# A minibinder for a bacterial stress responsive A/B barrel domain

A glycine, the one residue without a side chain, lies amid the largely helical site considered here. It belongs to the target, a bacterial stress responsive A/B barrel domain, which is paired with an 81-residue minibinder. All structures and binding effects below are model predictions, and experiments might show otherwise.

Target sequence: MIKHVVAFRMDKKLSADEKTDAMNKMKSLLEALPPKIDELEAAEVGINFNPTDAAFDVVLTTTHLSKEALGTYAGHPEHLEVLAYIRSVISERIVVDYEVS

Starting binder: GSASSSSARREAYEEELAIMIRSARRNVERLRRKGGTPEEIEEMFAFLEAVFADFLSPEALEAFRRYMRELRRELLRRAQQ

Predicted structure:
Amino acid sequence: MIKHVVAFRMDKKLSADEKTDAMNKMKSLLEALPPKIDELEAAEVGINFNPTDAAFDVVLTTTHLSKEALGTYAGHPEHLEVLAYIRSVISERIVVDYEVS
Amino acid sequence: GSASSSSARREAYEEELAIMIRSARRNVERLRRKGGTPEEIEEMFAFLEAVFADFLSPEALEAFRRYMRELRRELLRRAQQ
């Protein structure tokens, strides 16, 4: 089982209201993906409540049965559409992939 | 042994790369069938490279970039017919 964890920083050009709207839209779009993508077992989005200098704004955790499933998810049309939106509203992302059992 | 470990690493690298290549082909062909313009197709290539950089090792990403350049040339040749 694979966990794919991505943290995002929102683009600084966004106003405070624009950031809030964008983070909520990211959460809605990402959490709607599992029923659309067989290779995506689960998607959870957290919005950070404690902004410090080290803090990112949003975290995504996805679950996949294998590295092959993760790769298929990465290129899935439904995922790519959501990612096109996300890339328009973020300035930075970091990624951790790890195996569970 | 060490030969078995080296072989297993090589196989995993090739499998990940093959998955991404198949995905890129599917997505580019979908865009073409929907009537995507040359500019939209170039944007798709750039987007796929950026996305897959999160999933591929540096060596696999370079191999993926070589494949994308070849696919780009093939599509340009087909568009001139």

At the outset, the binder's first helix hydrogen-bonds through S23 and N27 to the backbone of that glycine, target G75. Its second helix lays F47, L48 and V51 against target L80, while binder D54 forms a salt bridge with target R93. Every edit is in the binder, and each mutant is built on and compared with the reference, the best design so far.

## E16D+N27Y+L48T

The predicted interaction between the target and the E16D+N27Y+L48T mutant suffers. In the reference, binder E16 grazes target K67, N27 bonds to target G75, and L48 rests on target L80. The mutant has no reliable pose, so the harm cannot be traced to one edit. The starting design remains the reference.

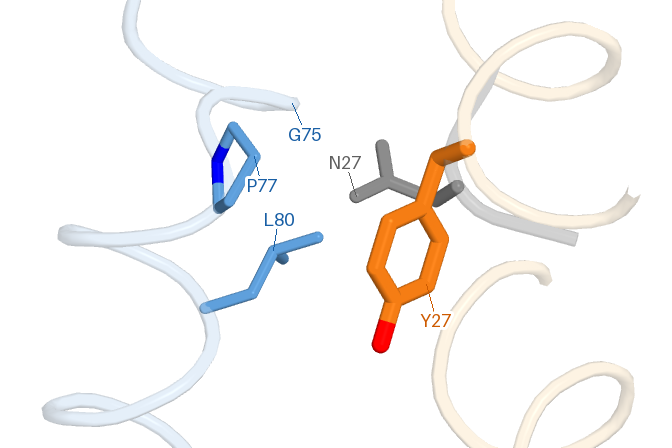
N27Y near target G75, P77 and L80, with the mutant laid onto the earlier pose, the old side chain gray, the new one orange and target residues blue. Dashes in these pictures mark polar contacts in a single prediction; some don't hold up in repeat predictions, and the text doesn't count them.

## R30Y+F47L+A50E

For R30Y+F47L+A50E, the computed call is improved binding. Binder Y30 keeps the arginine's contact with target P77, and also packs against and hydrogen-bonds to target E81. L47 covers the same target residues as the phenylalanine: L80, L83, A84 and R87. Position 50 trades a backbone hydrogen bond with target R93 for a salt bridge with target R87.

The binder also shifts, bringing its R26 and N27 against target P77 and its K34 to target E81, while its S23 loses the bond to G75 and its V51 leaves L80 and L83. Better charge pairing may contribute, but no edit is isolated. All three are carried forward.

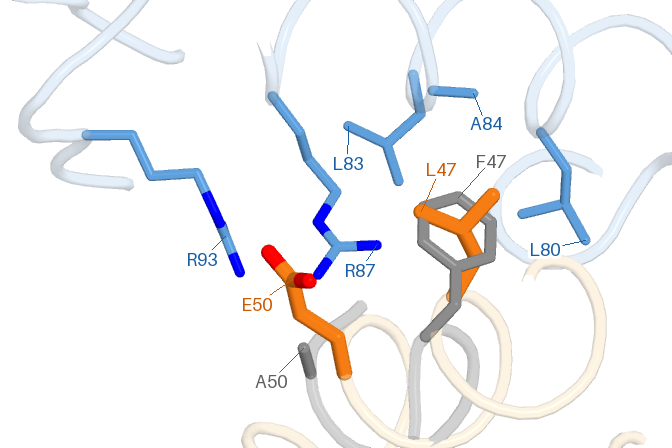
F47L and A50E with target L80, L83, A84, R87 and R93.

## F55L

F55L shows a predicted gain in affinity. In the shifted pose, binder F55 only brushes target D97, whereas leucine packs against target L70. Binder E50 also settles against target R87. The smaller, more flexible side chain probably reaches a nonpolar partner more easily than the ring does. This mutant becomes the reference.

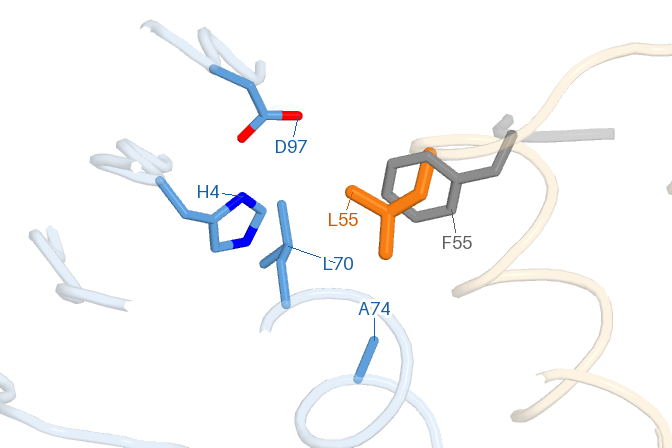
F55L with target H4, L70, A74 and D97.

## S23V

The modelled verdict on S23V is reduced binding. Binder S23, on the first helix, lies against target G75; valine keeps that contact and adds target T72. Extra contact is therefore no guarantee of a better fit. A branched side chain may hold the helix away from the glycine, and serine stays.

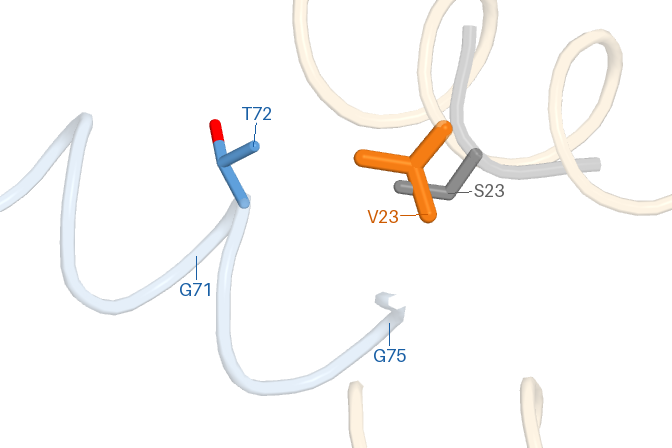
S23V with target G71, T72 and G75.

## I19H+V51Y

The predicted interaction suffers badly with I19H+V51Y. Binder I19 ordinarily packs against target E68 and G71, and binder V51 now sits on target A74 and L80. With rings at both positions, no dependable pose emerges. Crowding is plausible, though either edit could be responsible, and neither is kept.

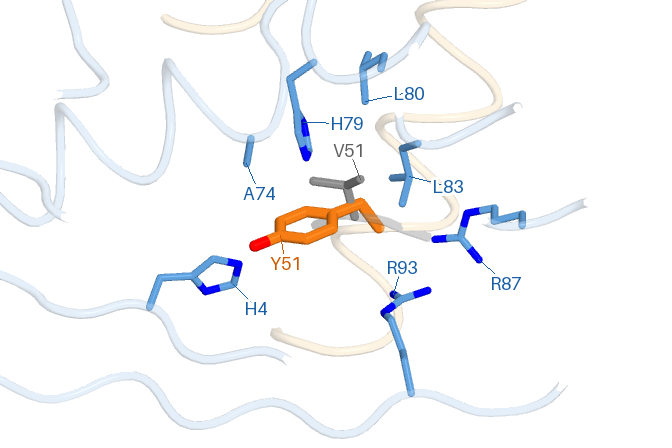
V51Y with target H4, A74, H79, L80, L83, R87 and R93.

## K34E

For K34E, computed binding is weaker than in the reference. Binder K34 forms a salt bridge with target E81, but glutamate finds no lasting partner, and binder Y30 loses its packing against E81 too. The reversal turns opposite charges into like ones, which probably explains the loss. Lysine is retained.

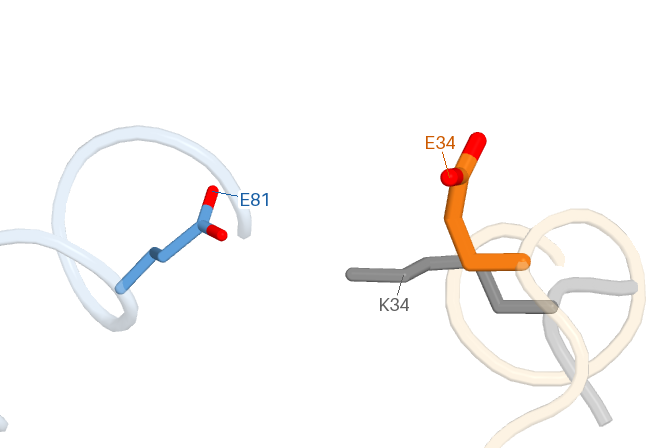
K34E with target E81.

## N27Q+E50M+L55K

N27Q+E50M+L55K shows a large loss in predicted affinity. In the reference, binder N27 meets target G75 and P77, E50 pairs with target R87 and R93, and L55 packs against target L70. The mutant cannot be placed with confidence. Removing a paired charge and putting another beside a leucine both look costly, but the effects are inseparable, and the edits are dropped.

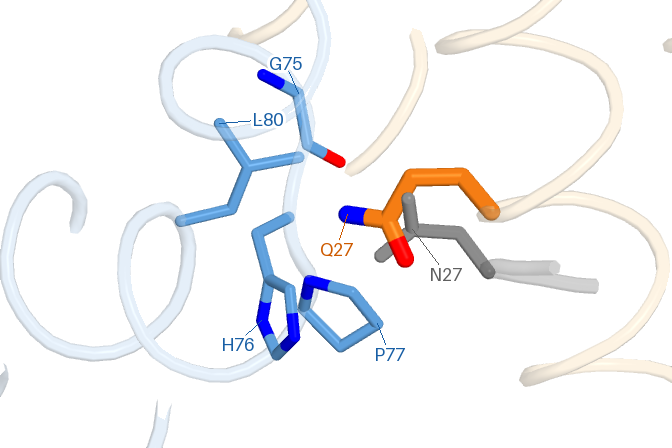
N27Q with target G75, H76, P77 and L80.

## E14R+N27V

The modelled verdict on E14R+N27V is improved binding. Binder position 14 makes no steady target contact with either side chain. V27 gives up the asparagine's hydrogen bond to target G75 and only skims G75, P77 and L80, while binder M44 gains packing against target L80 and E81.

That hydrogen bond is evidently dispensable here. The gain might reflect the methionine's new fit or a longer-range charge effect from R14. Both edits enter the reference.

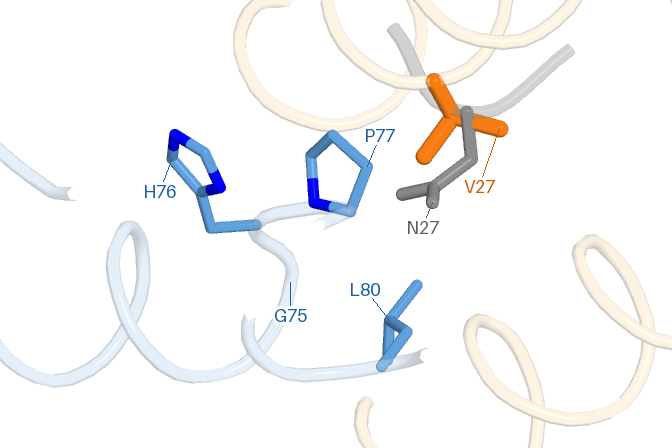
N27V with target G75, H76, P77 and L80.

## I19V

The predicted interaction is essentially unaffected by I19V. Valine, one carbon shorter, packs against the same target residues, E68 and G71, although binder E50 loses its packing against target R87. The extra carbon seems to matter little, and the reference keeps isoleucine.

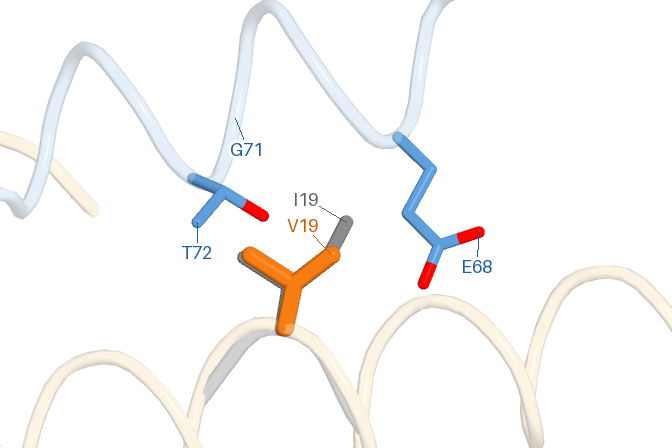
I19V with target E68, G71 and T72.

## R26H+V27W

For R26H+V27W, computed binding is much weaker. Binder R26 forms a salt bridge with target E39 and lies against target H76 and P77; histidine holds none of these. W27 hydrogen-bonds to the target G75 backbone and packs against P77, but binder S23 loses its contact with G75, and binder E50 its packing against target R87. Either the missing arginine or the bulky tryptophan could explain the result. Both edits are discarded.

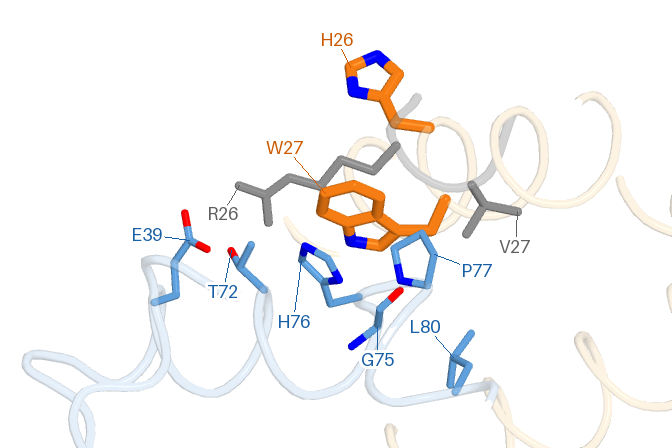
R26H and V27W with target E39, T72, G75, H76, P77 and L80.

## L48V

L48V shows a large loss in predicted affinity. From the second helix, binder L48 spans target G75 and L80, whereas valine reaches only L80. New hydrogen bonds, from binder R22 to target T72 and binder S23 to the G75 backbone, do not compensate. Leucine's length and shape probably fill the space over the glycine, so it stays.

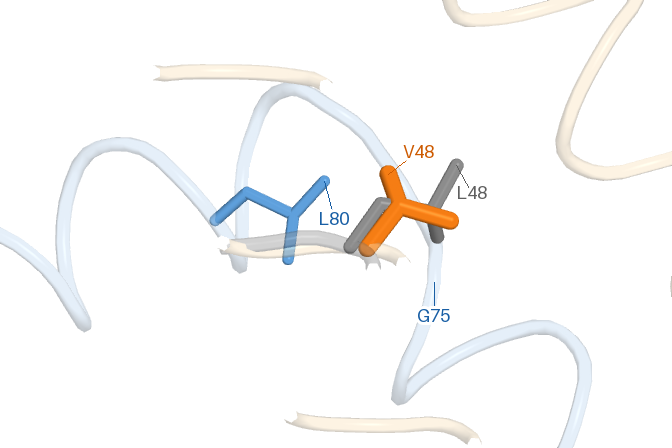
L48V with target G75 and L80.

## L56Y

The modelled verdict on L56Y is improved binding. L56, in a binder loop, has no consistent target contact, and tyrosine just reaches target G71. So light a touch does not clearly explain the gain. The edit is carried forward.

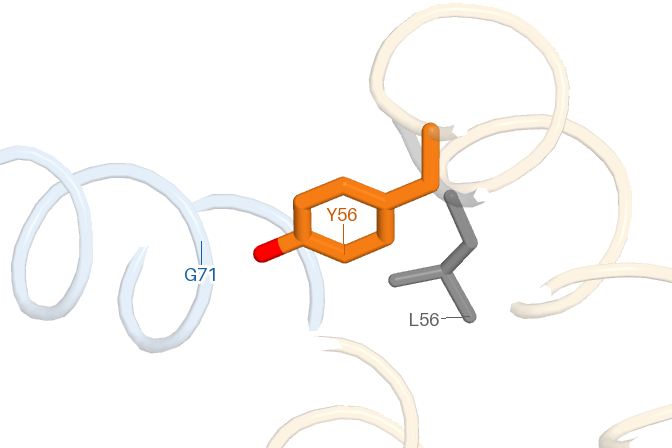
L56Y with target G71.

## R22A+L48W

The predicted interaction suffers greatly with R22A+L48W. Alanine removes binder R22's salt bridge with target E68, and W48, like V48, keeps target L80 but loses G75. Binder S23 gains a hydrogen bond to G75, while binder Y30 leaves target E78 and binder M44 leaves target P77. A shape mismatch at 48 fits both substitutions, although the lost salt bridge may also count here. The reference stands.

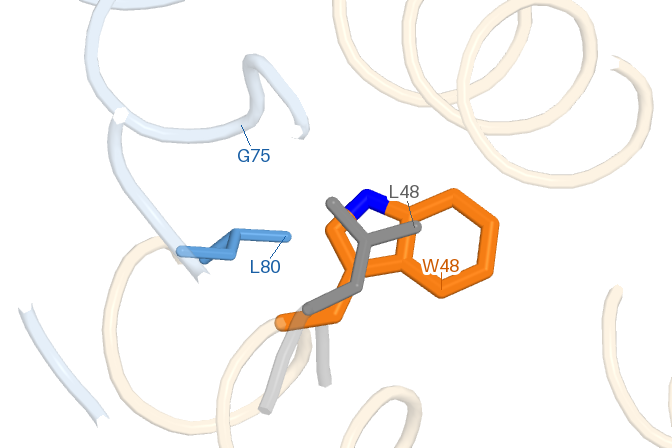
L48W with target G75 and L80.

## L47Y+L48K

For L47Y+L48K, computed binding is much weaker. The two binder leucines share target L80, with L47 also reaching A84 and R87, and L48 reaching G75. The mutant yields no trustworthy pose. Burying a hydroxyl and a charge on this mostly nonpolar patch is likely to be costly, though their shares are unknown. Both leucines remain.

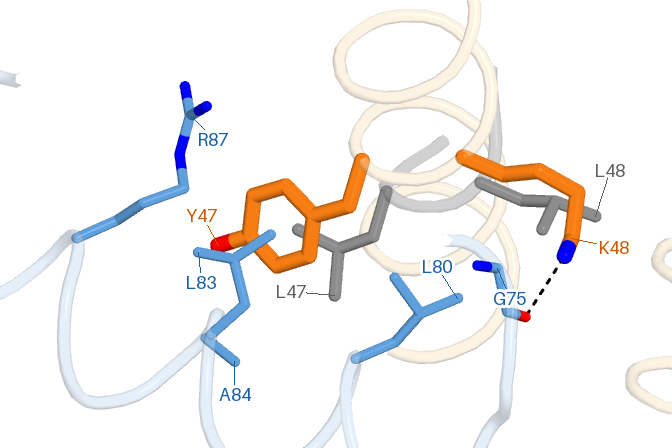
L47Y and L48K with target G75, L80, L83, A84 and R87.

## I19Y

I19Y shows a large loss in predicted affinity. Tyrosine packs against target E68 and adds a hydrogen bond to it, but gives up isoleucine's contact with target G71. Binder Y30 also loses target E78. Since valine is tolerated, this position seems to suit a compact aliphatic group that can lie on G71. The edit is not kept.

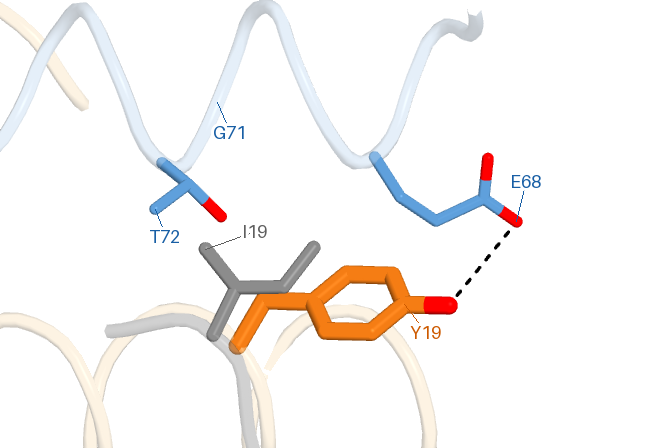
I19Y with target E68, G71 and T72.

## S23T

The modelled verdict on S23T is sharply reduced binding. Threonine still rests on target G75, but binder Y30 loses target E78, and binder M44 loses target P77 and E81. Threonine and valine both branch at the beta carbon and both fare worse than serine, suggesting a tight space where a hydroxyl cannot offset added bulk. Serine stays.

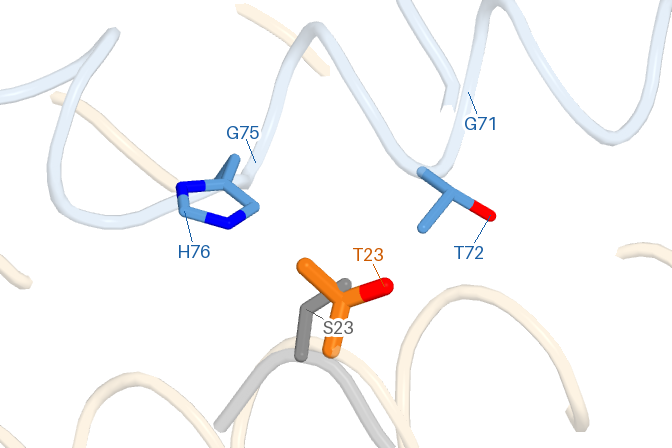
S23T with target G71, T72, G75 and H76.

## The final design

The best design is the reference established by L56Y, carrying E14R+N27V+R30Y+F47L+A50E+F55L+L56Y. Its predicted binding is far better than the starting design's, and its interface is modelled with confidence.

Final binder: GSASSSSARREAYREELAIMIRSARRVVEYLRRKGGTPEEIEEMFALLEEVFADLYSPEALEAFRRYMRELRRELLRRAQQ

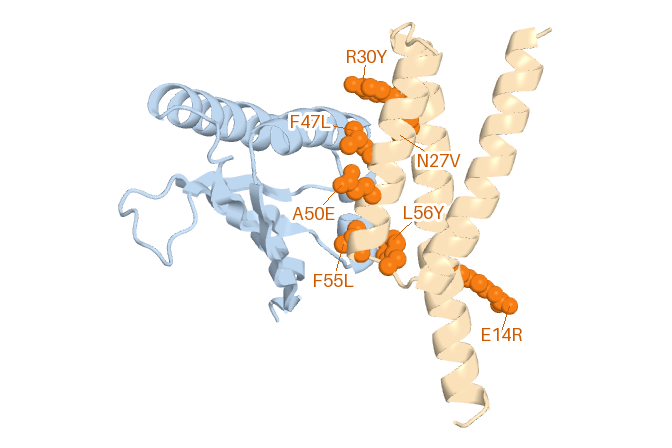
The final complex, with the target pale blue, the binder pale orange and side chains that differ from the start as orange spheres.

## What this target wants

The predictions favor a close, mostly nonpolar fit over target G71, G75 and L80. In the binder, this means isoleucine or valine at 19, a small serine at 23 and leucine at 48, supported by M44, L47, V51 and F52. Binder Y30 covers target P77, E78 and E81. Leucine at 55 and tyrosine at 56 are also favored, although neither is prominent in the final interface.

Around this core, the predictions favor complementary charges: binder R22, R26 and K34 against target E68, E39 and E81, and binder E50 and D54 against target R87 and R93. Of these, only K34 is tested alone.

They disfavor branching at binder position 23, an aromatic ring at 19, shortening the leucine at 48 and a negative charge at 34. Bulk or charge at 48 is also suspect, though seen only in combined edits. On this surface, a new hydrogen bond is not expected to repay the loss of close packing.